Designing a minibinder against LptC

An exposed phenylalanine sits on a β-sheet of the target, the LPS export ABC transporter periplasmic protein LptC from Bacteroidota, surrounded by nonpolar neighbours and a rim of charges.

Target sequence: MRKLVFLVCIAFSCTEEKDAQKGNMDYNGPVLEADNINVIHSDSGYVKIRMSTAKQLRYASGEEVYPKPVYVTFLDKNGVEYSRLRGDSARYIKGENLYVMRGNVLINNTKENQSLATDELFWNPTTRKIYSEKKVDIKTPRENFTALGGMEAEQDFSKYTLRRSRGTVVVDSIRTIVDTTSN

Starting binder, 69 residues: SSEAVRIFSQLSPEERERVKPYLRKALARVERMRKRVRSGEIPLSPSGKLRMLVRLYRMREAIQEMLAM

A model of the two together, with the target as the first chain:
Amino acid sequence: MRKLVFLVCIAFSCTEEKDAQKGNMDYNGPVLEADNINVIHSDSGYVKIRMSTAKQLRYASGEEVYPKPVYVTFLDKNGVEYSRLRGDSARYIKGENLYVMRGNVLINNTKENQSLATDELFWNPTTRKIYSEKKVDIKTPRENFTALGGMEAEQDFSKYTLRRSRGTVVVDSIRTIVDTTSN
Amino acid sequence: SSEAVRIFSQLSPEERERVKPYLRKALARVERMRKRVRSGEIPLSPSGKLRMLVRLYRMREAIQEMLAM
Repeated sequence: MRKLVFLVCIAFSCTEEKDAQKGNMDYNGPVLEADNINVIHSDSGYVKIRMSTAKQLRYASGEEVYPKPVYVTFLDKNGVEYSRLRGDSARYIKGENLYVMRGNVLINNTKENQSLATDELFWNPTTRKIYSEKKVDIKTPRENFTALGGMEAEQDFSKYTLRRSRGTVVVDSIRTIVDTTSN
Repeated sequence: SSEAVRIFSQLSPEERERVKPYLRKALARVERMRKRVRSGEIPLSPSGKLRMLVRLYRMREAIQEMLAM
């Protein structure tokens, strides 16, 4: 039984959406605002993900916006960090279980010594997939390459597909190269 | 897209207001397509579904940005 359960520490704060609501009976600002968020996602009695950010906004649609830098740490069953993810901002799209990370998006996998940098990354924690249509720079111990057309990958980097890739190839490295053209 | 947003931002306020009803119709169309993709009405691979949802999200975001101007 491997359900990812999100445990959220509720922080109550006041809204600041004063002037944007003038002359309109429909309120389209956030319905919840929280500061200095630390979220622990656990499953089967151990912590799998730690997330921290300075601000969270939630809207009536169930959408969440993180206008400040977001830091995510991935932990194994022994509490050992194996990967980090950060972006300058994020948004959660309810109904699609999809996070959008934007600005200086960096993934560092400390177990495999791999890093990824891009301007925008989509992440579905349920399907464990990450996706980008922006330029992605990838560094491994043996290879540095750029996917000019983006990428799709498993969350753990066990498999990835690159679009319009360019790079430096180290002769003793194993890599997967796929064609650049999508349907 | 950023190009459509840029062009829209260069219109006069009066021209922007004349275009907004069409943007609201386009937004409704995007939201209907999102529902169809999520429900599986359109047969897509898992990878194709992800790509389509991302493209629809970007369209919604651009339209919402223009409507907020």

That phenylalanine is F122. The binder's third helix lies across it, while the second helix reaches the target loop carrying G95 and E96. All complexes here are modelled, and every binding outcome is predicted from them rather than measured. Each mutant is compared with its parent, the best design up to that point.

1. Do R58A, R60K and E61W together make the binder bind better? No, it is predicted to bind worse. In the parent's third helix, R58 forms salt bridges with target E120 and E133, R60 with target E63, and E61 with target R102. The mutant cannot be placed reliably on the target. Lost charge pairing is a plausible cause, but no single edit can be blamed.

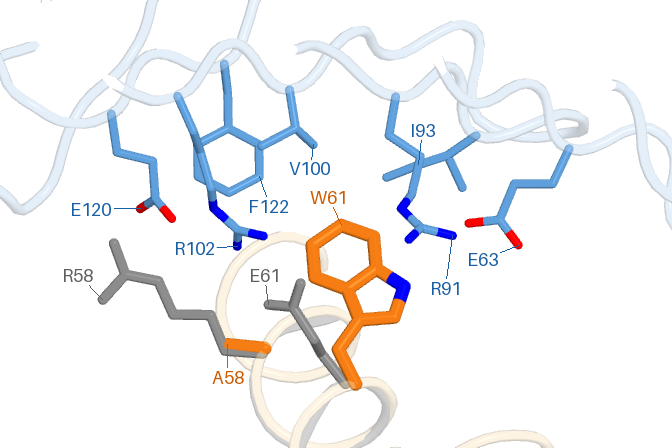
E61W and R58A overlaid on the parent's pose near target R102, E120 and F122, with old side chains gray, new ones orange and target residues blue. Each close-up shows one of several predicted models, with close polar atoms joined by dashes; the description keeps to bonds found in a majority of the models.

2. Does the R38E, Y57R, E61Q mutant retain less affinity than the parent? Yes, it is predicted to retain less, and its position is uncertain. Binder R38 pairs with target E96 in the parent, Y57 rests on target I93, V100 and F122, and E61 pairs with target R102. The edits reverse one charge, add another over a nonpolar patch and remove a third, any of which could hurt.

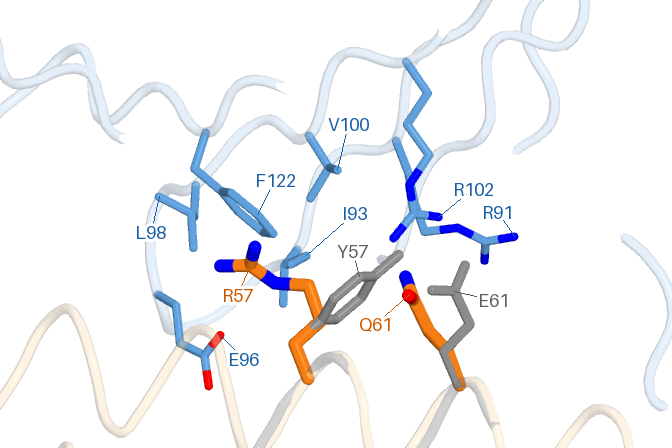
Y57R and E61Q overlaid on the parent's pose near target I93, V100, R102 and F122.

3. Is binding increased, decreased or unchanged by R29K? Predicted binding is essentially unchanged, and the parent stays. The pose shifts, but neither arginine nor lysine at this second-helix position keeps a steady hold on the target, and the charge is conserved.

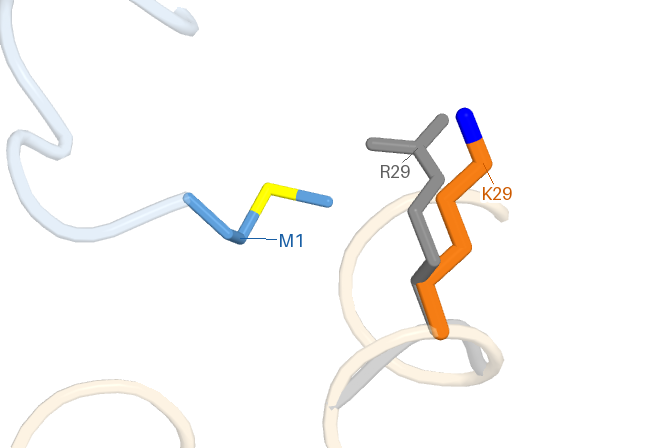
R29K near target M1, with the parent overlaid on the new pose.

4. Does L53F improve binding? Yes, predicted binding goes up, and this mutant becomes the parent. Both side chains lie against target E96 from the third helix. The binder shifts, bringing its R58 onto target F122, though also near the like charge of target R102. The larger ring may seat the helix better against the sheet.

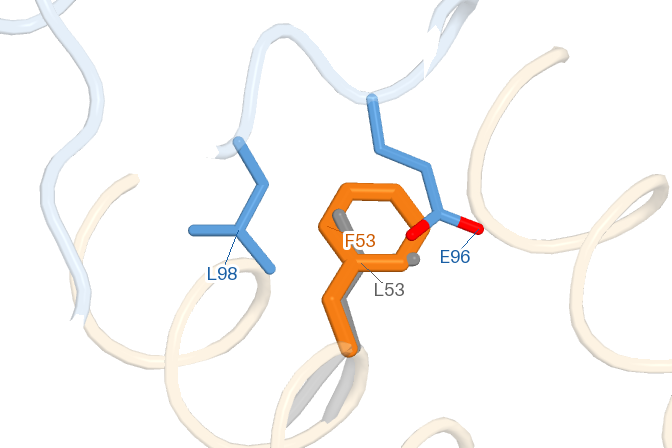
L53F beside target E96 and L98, with the parent overlaid on the new pose.

5. Does R34H leave the binder with less affinity? Yes, modelled affinity falls. The salt bridge from this second-helix position to target E96 becomes a hydrogen bond. As the pose shifts, binder L50 and F53 gain packing around target L98, but R38 leaves target G95 and R58 leaves target F122. A shorter, mostly neutral histidine is probably a poorer partner for glutamate.

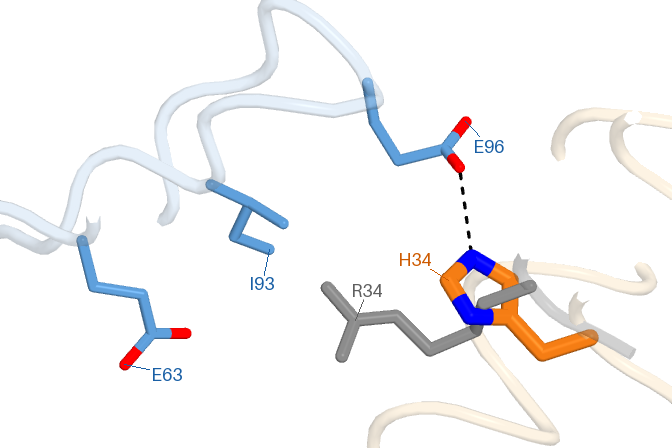
R34H with target E63, I93 and E96.

6. Do R38T, F53R and M59L raise binding, lower it or leave it alone? They lower predicted binding, and no dependable pose emerges. The parent's R38 and F53 both meet target E96, whereas its M59 has no lasting contact. Disturbing the grip on that loop is a reasonable explanation, although the effects cannot be separated.

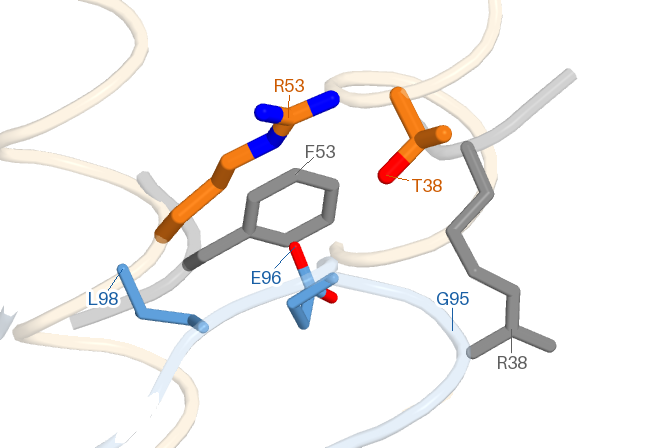
F53R and R38T with target G95, E96 and L98.

7. Does Y57M make the binder bind better? No, it is expected to bind worse. The tyrosine covers target R91, I93, V100 and F122, while methionine reaches only V100 and F122. Binder R58 also slips off F122, and a new salt bridge from binder E61 to target R91 does not compensate. This broad patch seems to suit a flat ring better than a flexible chain.

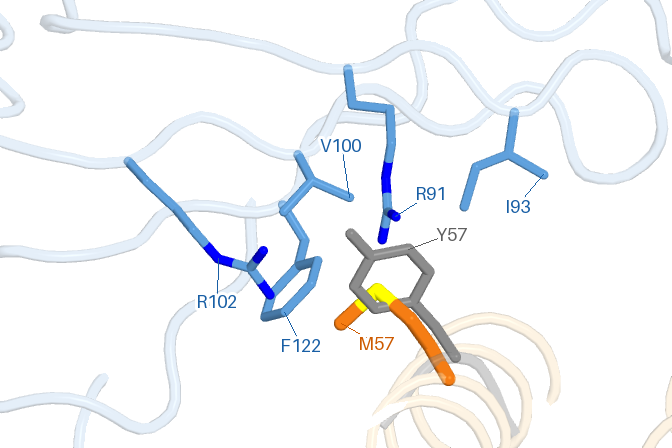
Y57M with target R91, I93, V100 and F122.

8. Does the R58A mutant retain less affinity than the parent? Yes, it is predicted to retain less. Alanine gives up both the salt bridges to target E120 and E133 and the packing against target F122. The binder shifts and its R55 picks up E133, apparently without making up for the missing long side chain.

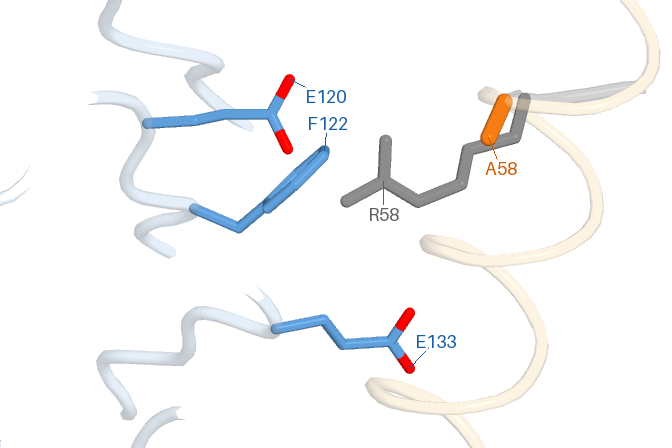
R58A with target E120, F122 and E133.

9. Is binding stronger, weaker or the same with R34P? It is computed to be weaker. Proline touches target E96 but cannot pair with its charge. Binder R38 loses E96 too, instead hydrogen-bonding to the backbone of target G95. The lost salt bridges probably matter, and proline may also strain the helix.

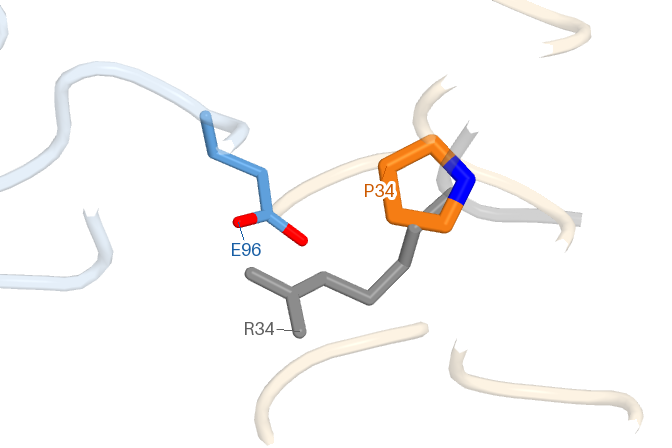
R34P beside target E96, with the parent overlaid on the new pose.

10. Do K25A, R29K and R32E improve binding? Yes, predicted binding rises, and all three are carried forward. In the parent, these second-helix residues meet the target's N-terminal stretch: K25 grazes E17 and D19, R29 hydrogen-bonds to the S13 backbone, and R29 and R32 pair with E17. The pose shifts, and none of the replacements keeps a steady contact. The contacts do not explain the gain.

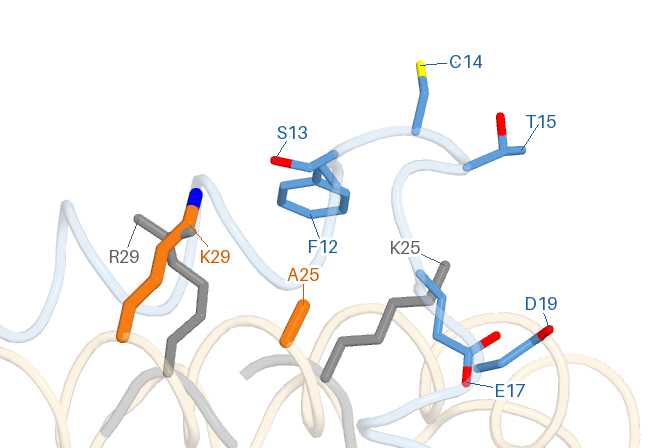
R29K and K25A near target S13, E17 and D19.

11. Does Y57D cost the binder affinity? Yes, the predicted loss is large, and the mutant finds no convincing placement. The ring spanning target R91, I93, V100 and F122 gives way to a short carboxylate. Aspartate probably covers little of this largely nonpolar surface and is costly to strip of water.

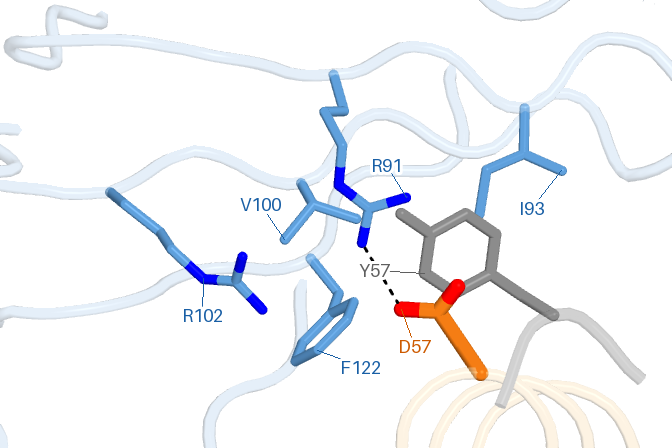
Y57D with target R91, I93, V100 and F122.

12. Is binding increased, decreased or unchanged by V54A? Predicted binding is greatly increased, making this the new parent. Alanine touches target F122 and Y131 just as valine does, but the pose shifts. Binder P46 gains target T127 and K129, and L50 reaches F122, while S47 loses its hydrogen bond to target E152 and Y57 leaves target R91. The smaller side chain plausibly lets the third helix settle closer over the aromatic pair, and alanine also favors helices more than valine does.

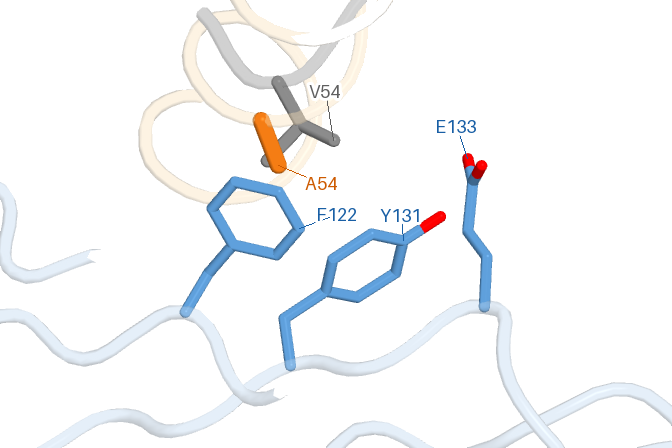
V54A with target F122, Y131 and E133.

13. Does A25K make the binder bind better? No, predicted binding stays about the same, so A25 remains. Neither residue makes a lasting target contact. Since restoring lysine matters little here, K25A may not be the source of the gain in mutant 10.

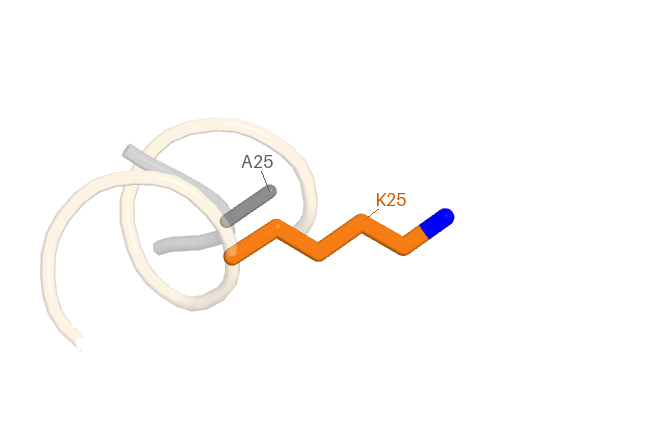
A25K, with no target residue near enough to draw.

14. Does the R38S, F53N, R55N mutant retain less affinity than the parent? Yes, it is predicted to retain far less. Binder position 38 trades its salt bridge with target E96 for a hydrogen bond to the G95 backbone, and N53 still touches E96 but lacks a ring. Binder R55 hydrogen-bonds to target Y131 and pairs with target E133, whereas N55 only brushes them. Weakening both sides of the interface at once may explain the size of the loss.

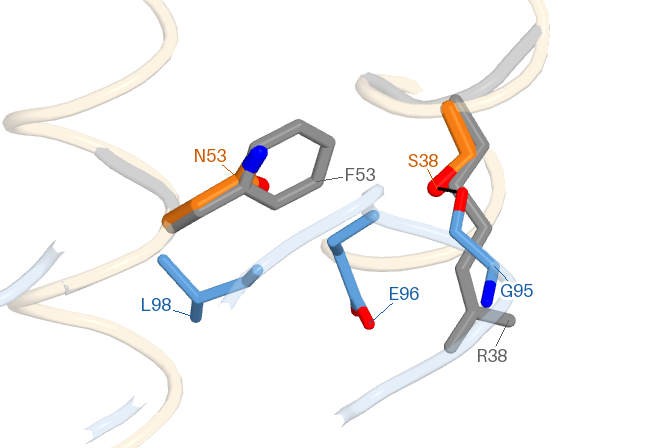
R38S and F53N near target G95, E96 and L98, with the parent overlaid on the new pose.

15. Do R38A, Y57F and R58L strengthen binding, weaken it or leave it unchanged? Modelled binding is about unchanged, and the parent is kept. Binder F57 preserves the ring's packing on target I93, V100 and F122 and adds R91. Binder L58 gives up the salt bridges to target E120 and E133 but still lies on F122, while A38 loses target E96 and merely skims G95. Set beside R58A, this suggests that packing is much of what position 58 supplies, though gains and losses among the edits could cancel.

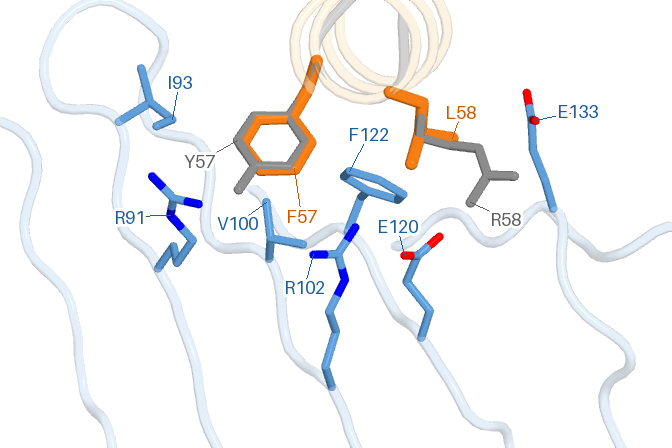
Y57F and R58L with target I93, V100, E120, F122 and E133.

16. Do R34L, R38L and P46Q improve binding? No, predicted binding is far worse, with no trustworthy pose. Both binder arginines that pair with target E96 are gone, as is the proline resting on target T127 and K129. Leaving E96 without a positive partner may contribute, in keeping with R34P, but the share due to P46Q is unknown.

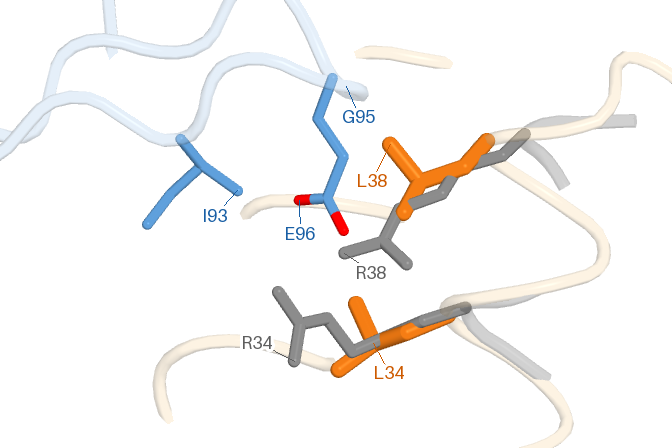
R38L and R34L overlaid on the parent's pose near target I93, G95 and E96.

17. Does the P46D, S47E, L50W mutant hold less affinity than the parent? Yes, its computed affinity is far lower. In the parent, P46 meets target T127 and K129, S47 lightly touches target K129 and E152, and L50 nestles among target F122, K129, I130 and Y131. The mutant docks differently: D46 pairs with target R102, E47 pairs with target R91 near the like-charged E63, and W50 occupies the patch that binder Y57 covers in the parent. Added bulk and negative charge may together be incompatible with the earlier seating.

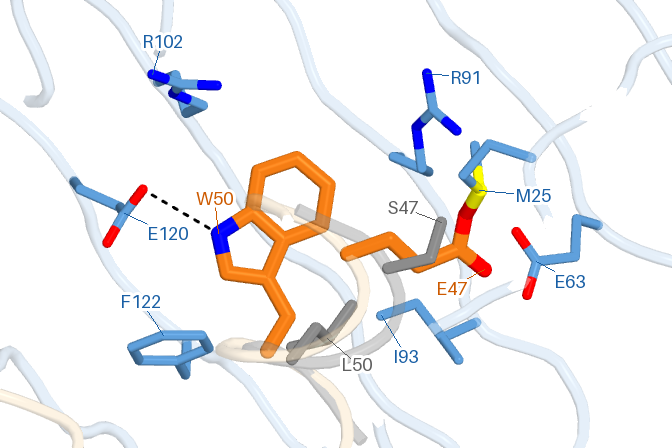
L50W and S47E near target E63, R91, I93 and F122, with the parent overlaid on the new pose.

The best design is mutant 12, which carries K25A, R29K, R32E, L53F and V54A. It is predicted to bind far better than the starting binder, and its interface is modelled with confidence.

Final sequence: SSEAVRIFSQLSPEERERVKPYLRAALAKVEEMRKRVRSGEIPLSPSGKLRMFARLYRMREAIQEMLAM

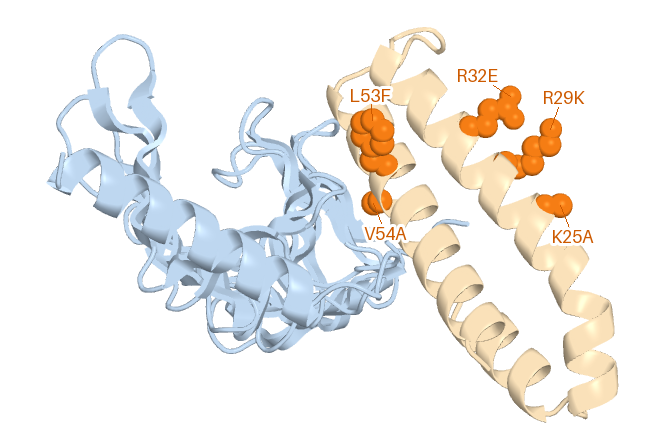
The final complex, with the target pale blue, the binder pale orange and side chains that differ from the start as orange spheres.

The predictions favor a third helix fitted closely over target F122 and Y131. On the binder, that means a small alanine at 54, an aromatic ring at 57 for the target's I93, V100 and F122 patch, and phenylalanine over leucine at 53. Position 58 appears to need enough length to reach F122, with arginine suitable and leucine tolerated in one combination. Binder P46 and L50 extend the packing toward target K129, although neither is tested alone.

Around this core, the favored design pairs charges: binder R34 and R38 with target E96, binder R51 with target E152, binder R55 and R58 with the target's E120 and E133 patch, binder R60 with target E63, and binder E61 with target R102. Arginine at 34 has the clearest support, while R38 looks more dispensable. The predictions argue against a charged or flexible replacement at 57, alanine at 58, histidine or proline at 34, and combined bulk and acidity at the start of the third helix.